# Fitting a helical minibinder to a methionine-rich surface of NifS

This site on the nitrogen fixation protein NifS, from Enterobacterales, poses a mixed chemical problem. Flexible methionines and aromatic rings make much of it greasy, yet it also includes a glycine-rich loop with exposed backbone and several charged side chains. A binder has to cover the nonpolar surface without leaving buried polar groups short of partners.

The target sequence is: MKKIIFISMPSPTLMRAPGFGVGGLFTHFREDKYMHAVQKEIDKHQLHWRFTSDTTESNIETLIAEGAELLVLAPGMRFMFYRKNFDKQRMVFLTTMEFMSNDVQPVMRKIREREDSEGLIR

The starting minibinder, 79 residues long, is: GGVAVVVAAIIAEALKIFEKELKIDKKELKKYKKALQKKPEDADYFVYQYQYFKSEGQEKAIQEALKEMNKLVKHLIKQ

Predicted starting complex, target first:
């Protein structure tokens, strides 16, 4: 079972600054919708990949140690995430339009690329 | 009840961001409001994006979020 990890903005409850409005109350639901759409497509094609949320606070060394095969970055996180030497070809940088329209293709293309690459080596 | 009040506050905050950052006039903001009311979860996510990236000083991320969300809103207005 290969791991795909969704790299998101920090939890709204931890990051809510005094004096700001109500934003972020449904962020987890929106993120869950995207991840579910991708997982549904993965399962439809009988691929052995599992897409889950990051629990490492964007720590690349921990993500590598936990066996992350692909990283999917929430819109805008490409400006924040420190990938160190993690292969950029193993990363998906979602746009807002891709994310909000539940466009699974950016992730599915990377899954297919990884599957094809393993087949060529083996 | 309480959910409707929260959603209204989210939409109002999103409109405030658009007016401030893109200088959209009051007439056009009425169209933006109707569009955002169709997608309250997206409006909520956008407000949080703005708040987070602004708190981090990430101007490139702010401008990308504004551009992309404005594109989405204009698409919704056309429908």

All the structures and binding changes described here are computed by a model, and none is measured.

In the starting complex, binder helix 3 sets D44 against the target's G24–F26 loop and lays Y45, Y48, Y52 and F53 across a surface that includes target M9, M15, M80 and M100. Helix 4 runs from target F79 toward T96 and M97, while helix 1 reaches target V22 and F26. Every mutation is in the binder. Each mutant is built on, and compared with, the best design so far, which I call the reference.

## Helix 3 and the loop that follows it

The mutant carrying Q49Y, F53M and A61S shows a large loss of predicted affinity. In the reference, Q49 lies against target M9, F53 covers target G76 and M80, and A61 on helix 4 meets target F79. The mutant cannot be placed reliably, so its contacts are unknown. Added bulk at 49, the missing ring at 53 or a polar group at 61 could each spoil the fit.

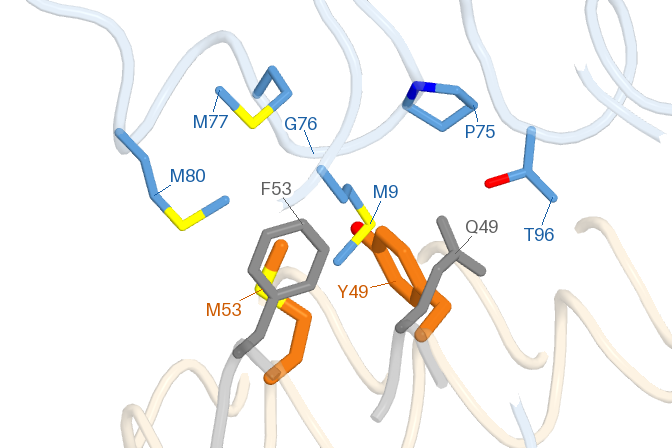
F53M and Q49Y near target M9, P75, G76 and M80, with old side chains in gray, new ones in orange and target residues in blue. Here and below, any dashes link polar atoms that lie close in one sampled model; only those that persist from model to model count as bonds in the text.

Due to D44E, A61G and E64Y, the modelled interaction is undermined. D44 hydrogen-bonds to the backbone of target G24, L25 and F26, whereas the longer glutamate shifts along to L25, F26 and T27. G61 only grazes target F79, and Y64 trades a salt bridge with target R78 for contact with P75 and G76. The shifted bonds and thinner packing are both plausible causes, but they cannot be separated here.

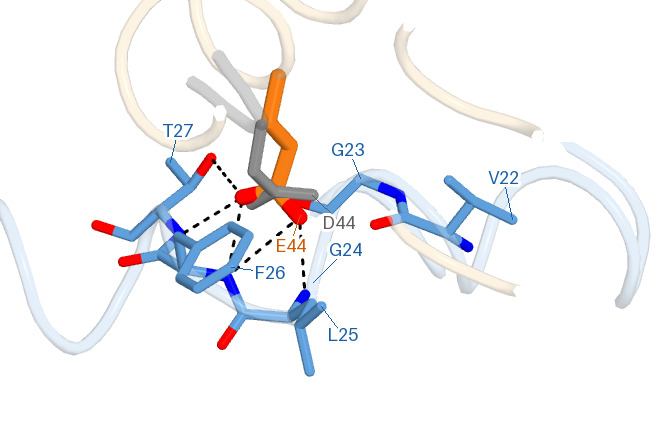
D44E beside the target stretch from V22 to T27.

Basically, Q58N pushes predicted binding upward. This residue lies in the loop between helices 3 and 4, where glutamine rests against target M80. Asparagine keeps that contact and adds a hydrogen bond to the backbone of target F79, while farther off binder Q51 gains one to the backbone of target V22. A shorter polar side chain seems to fit this corner more comfortably. The mutant becomes the reference.

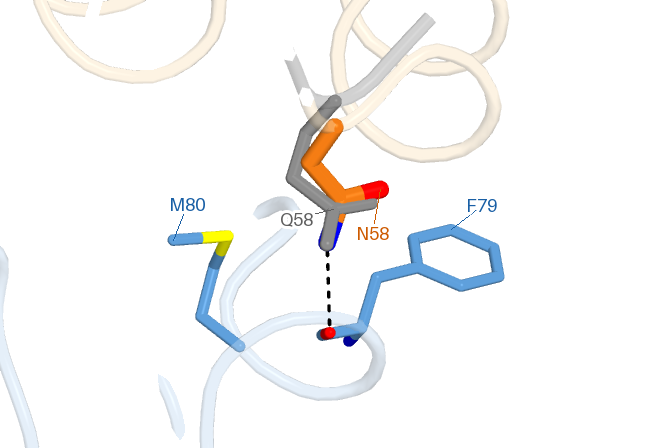
Q58N with target F79 and M80.

Combining D42V, Y52F and S55R gives roughly equal predicted affinity. These helix 3 positions keep their target partners: M100 for 42, F20 for 55, and M9, P10, M15 and M80 for 52. That suggests the ring of Y52 does the packing and its hydroxyl adds little. As with any tie, the reference stays unchanged.

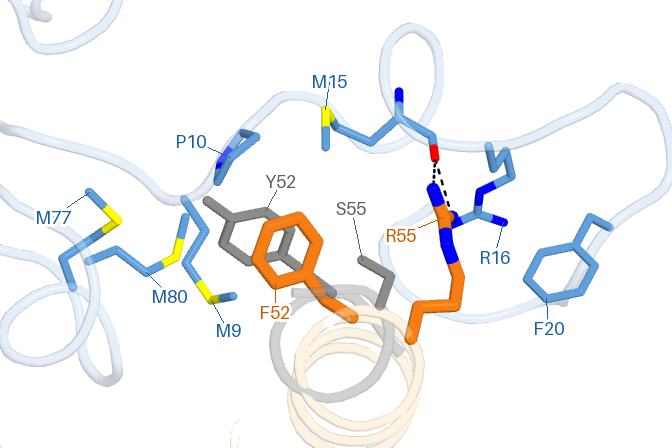
Y52F and S55R among target M9, P10, M15, F20 and M80.

With Y48L, F53Y and E64R, the computed interaction is severely undermined. Y48 normally sits among target M9, P12, M15 and G24 and hydrogen-bonds to the backbone of P10 and S11, which a leucine side chain cannot do. The other mutations add a hydroxyl near target G76 and M80 and a positive charge near target R78. Any of these might hurt, and there is no trustworthy model of the complex to decide among them.

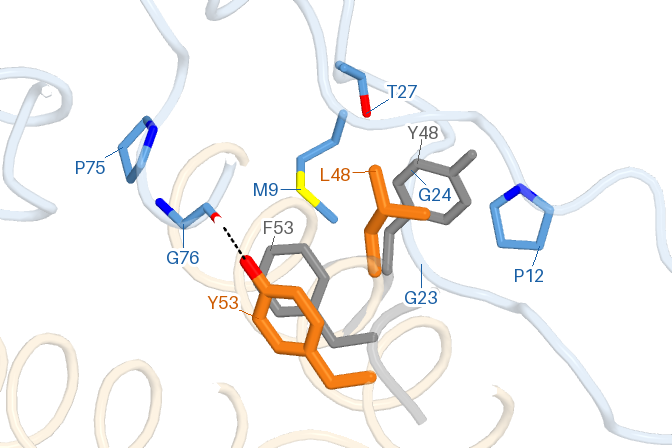
Y48L and F53Y with target M9, P12, G24, P75 and G76.

Together, D44E, Y45F and Y48P push predicted binding downward. The binder shifts on the target, and E44 touches target F26 without the backbone hydrogen bonds that aspartate makes. F45 keeps target F99 and M100 but leaves M9, T27, R30 and E31 for P75 and T96. P48 finds no lasting partner. Proline also lacks the amide hydrogen that a helix uses, so it may disturb helix 3 itself.

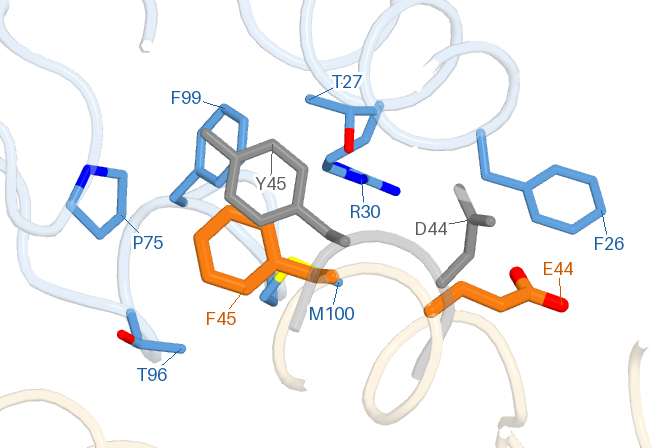
Y45F and D44E near target F26, T27, P75, F99 and M100.

The mutant with D42I, E56Y and N58Y loses predicted affinity. I42 still meets target M100, but Y56, at the end of helix 3, gives up the glutamate's contact with target M80. Y58 stays against M80 without the hydrogen bond to target F79. Large rings may simply be too much for this turn of the binder.

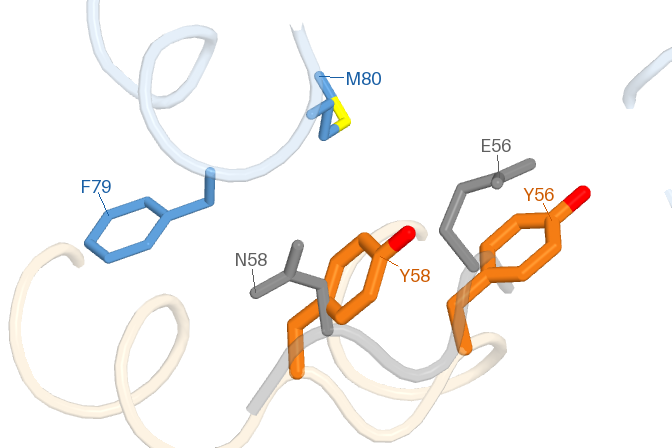
N58Y and E56Y beside target F79 and M80.

Under I10L, D42Y and N58S, the modelled interaction is essentially undisturbed. L10 on helix 1 covers target V22 and F26 as isoleucine does, and Y42 retains target M100. S58 merely brushes target F79 and M80, so the asparagine's hydrogen bond is apparently dispensable in this combination. Small size may be what counts at 58, or new contacts may compensate, such as a bond from binder D44 to the backbone of target T27.

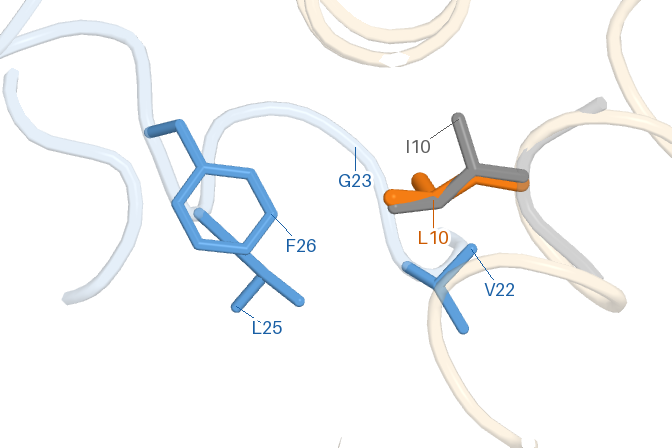
I10L facing target V22, G23, L25 and F26.

## Helices 3 and 4 between target F79 and M100

On its own, K60E moves predicted binding essentially nowhere. Both lysine and glutamate at this helix 4 position lean on target F79. Since the charge can be reversed, the contact probably relies on the aliphatic stem that they share.

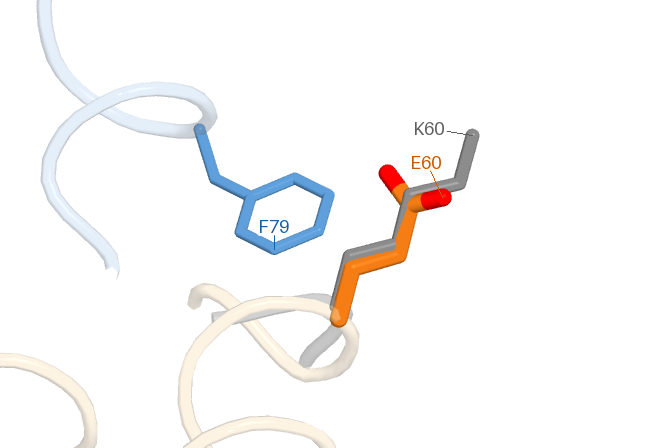
K60E next to target F79.

Introducing Y45E, F53Q and E56M brings a large loss of predicted affinity. In the reference, Y45 spans a broad patch including target M9, T27, E31, F99 and M100, while F53 and E56 both touch target M80. No dependable arrangement emerges for the mutant. Replacing aromatic rings with polar groups probably removes useful burial, and a glutamate at 45 could also be repelled by target E31.

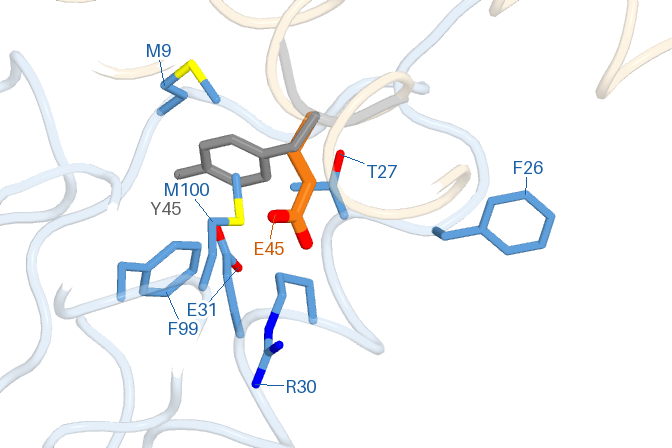
Y45E laid onto the earlier design's pose, with target M9, T27, R30, E31, F99 and M100.

Due to V7I, E21D and L72W, the predicted interaction is reinforced. On helix 4, W72 keeps the leucine's contacts with target M97 and M100 and extends to S101, and neighbouring K71 now meets target M97. On helix 1, I7 reaches target F26, where valine has no consistent partner, while position 21 stays clear of the target. Wider nonpolar coverage at 72, 7 or both is the likely explanation, though neither is tested alone. All three mutations join Q58N in the reference.

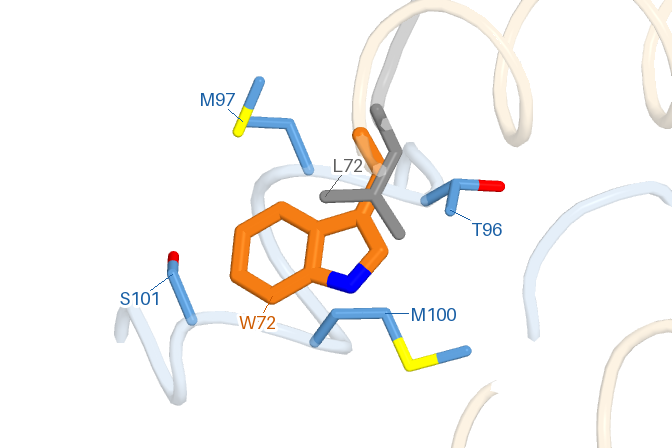
L72W with target T96, M97, M100 and S101.

Basically, Q49K, F53D and E68S push computed binding sharply downward. In the reference, Q49 touches target M9 and hydrogen-bonds to the backbone of P75. E68, on helix 4, lies against target T95 and T96 and bonds to both the backbone and side chain of T96. The mutant's placement is too uncertain to read. I suspect that charges at 49 and 53 are costly to bury, and that serine is too short to stand in for glutamate.

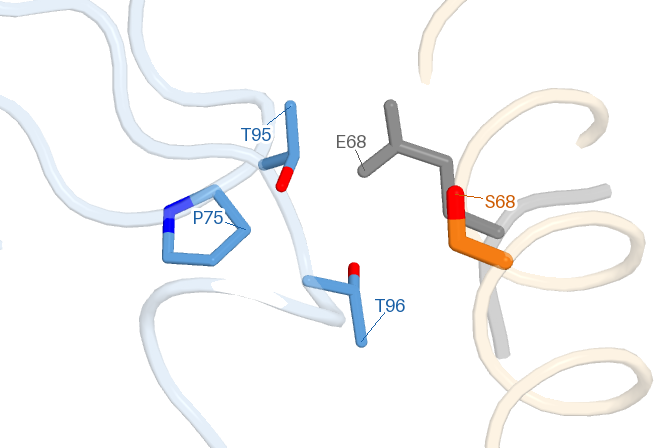
E68S near target P75, T95 and T96.

The mutant bearing D42Q, V47I and E68K suffers a large loss of predicted affinity. On helix 3, Q42 actually gains a hydrogen bond to the backbone of target M100, and I47 keeps the contact with target G23. K68 still touches target T96 but no longer hydrogen-bonds to it. That makes 68 the leading suspect, since lysine's ammonium group cannot accept hydrogen bonds as a carboxylate does.

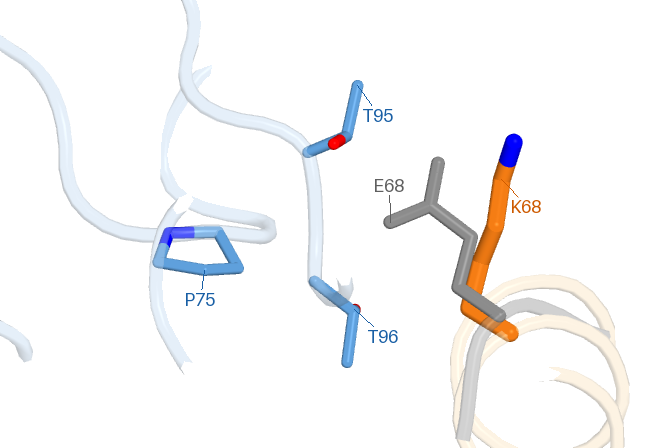
E68K alongside target P75, T95 and T96.

With Q49V, K60F and M69L, the modelled interaction is badly undermined. V49 remains against target M9 but loses the bond to the backbone of P75. F60 retains target F79, and residue 69 moves from target T96 to M100. Binder Y45 also loses touch with target M9. The missing amide at 49 is a reasonable explanation, although repacking along helix 4 may contribute.

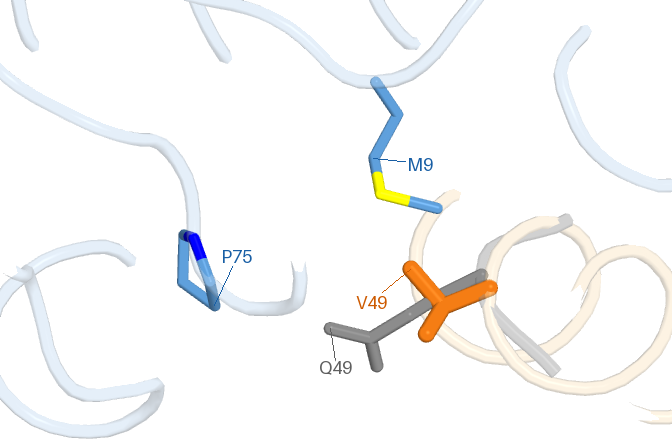
Q49V with target M9 and P75.

## Along the face of helix 4

By itself, E64A pushes predicted binding neither up nor down to any real extent. Alanine still touches target F79, but the salt bridge to target R78 is gone. That ion pair apparently contributes little, perhaps because water solvates the separated charges about as well as they satisfy each other.

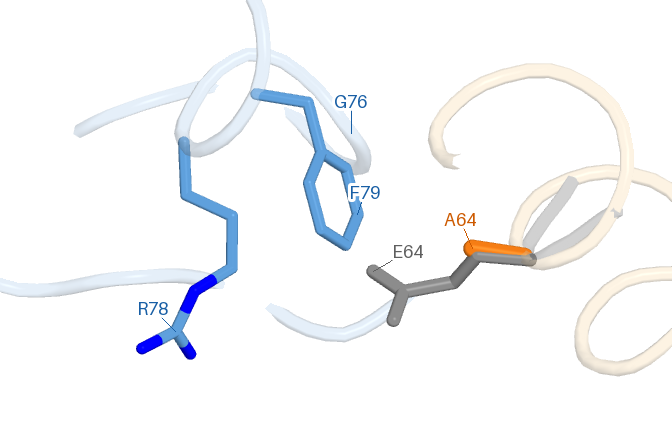
E64A beside target G76, R78 and F79.

The E68R mutant shows a large loss of predicted affinity. Glutamate lies against target T95 and T96 and hydrogen-bonds to the latter, whereas arginine makes no persistent contact with the target. This mutation isolates position 68, and it agrees with the serine and lysine mutants in suggesting that target T96 needs an acceptor with enough reach. E64 and E68 are just a helical turn apart, yet they seem to matter very differently.

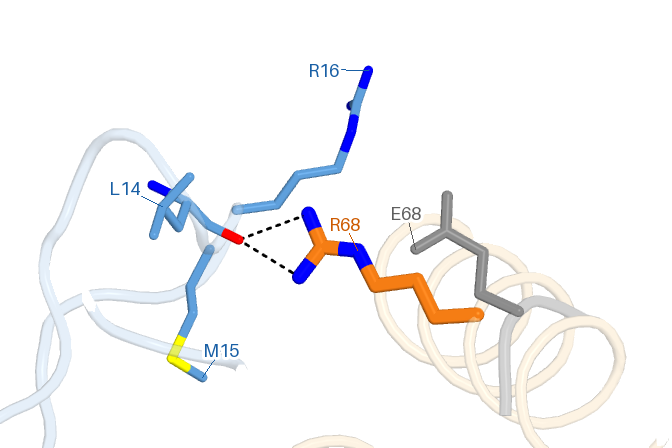
E68R with the old binder laid onto the new pose, showing target L14, M15 and R16.

Due to A61R, the computed interaction is strongly undermined. Arginine touches target F79 just as alanine does, but its surroundings suffer: binder N58 loses its bond to the F79 backbone, E56 leaves target M80, and Q49 leaves target M9. The long, charged side chain probably wedges apart surfaces that a methyl group lets close.

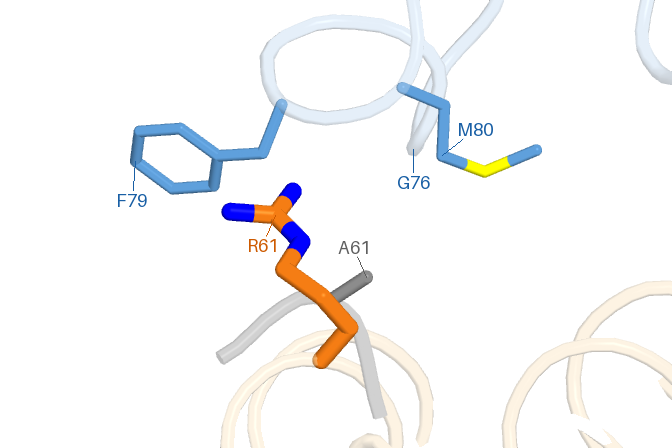
A61R among target G76, F79 and M80.

Basically, K71E leaves predicted binding about where it is. Lysine rests on target M97, and glutamate only skims it. This looks like a peripheral contact where charge matters little, and the reference keeps its lysine.

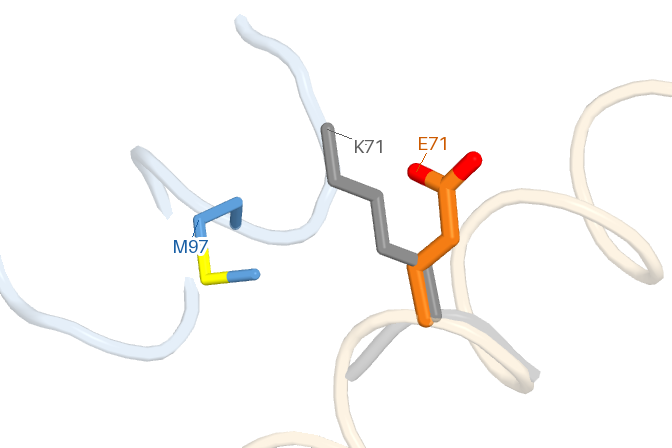
K71E next to target M97.

## The interface as a whole

The best design carries V7I, E21D, Q58N and L72W, and it is predicted to bind far better than the starting one.

Its sequence is: GGVAVVIAAIIAEALKIFEKDLKIDKKELKKYKKALQKKPEDADYFVYQYQYFKSEGNEKAIQEALKEMNKWVKHLIKQ

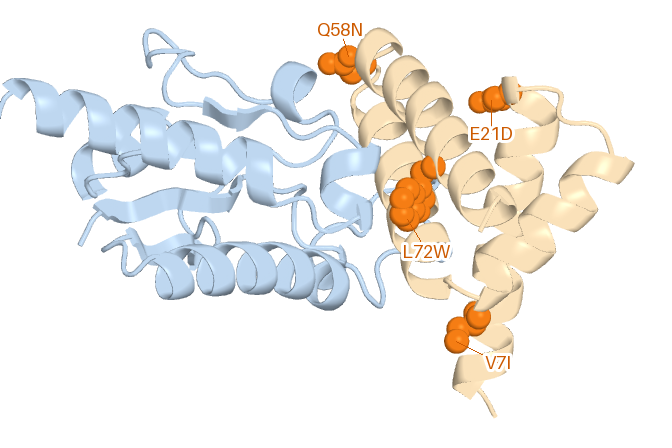
The whole final complex, with the target in pale blue, the binder in pale orange and the side chains that differ from the start as orange spheres.

The predictions favor an aromatic face on helix 3, with Y45, Y48, a ring at 52 and F53 spread over the target's methionines and prolines. Every mutant that alters 45, 48 or 53 fares worse, although each also carries other mutations. Around that face, the predictions favor polar side chains that reach the target's backbone: D44 at target G24–F26, Q49 at target P75, a short residue such as N58 at target F79, and E68 at target T96. Single mutations support the choices at 58 and 68, while those at 44 and 49 are inferred from combinations.

Binder position 61 does best as alanine against target F79, and the larger hydrophobic residues I7 and W72 appear jointly useful at the edges. There is more freedom at 60, 64 and 71, and probably at 42 and 55. The changes to avoid, as modelled, are a positive charge at 68 and a bulky charged residue at 61, and less certainly a proline in helix 3 or polar replacements for its aromatic rings.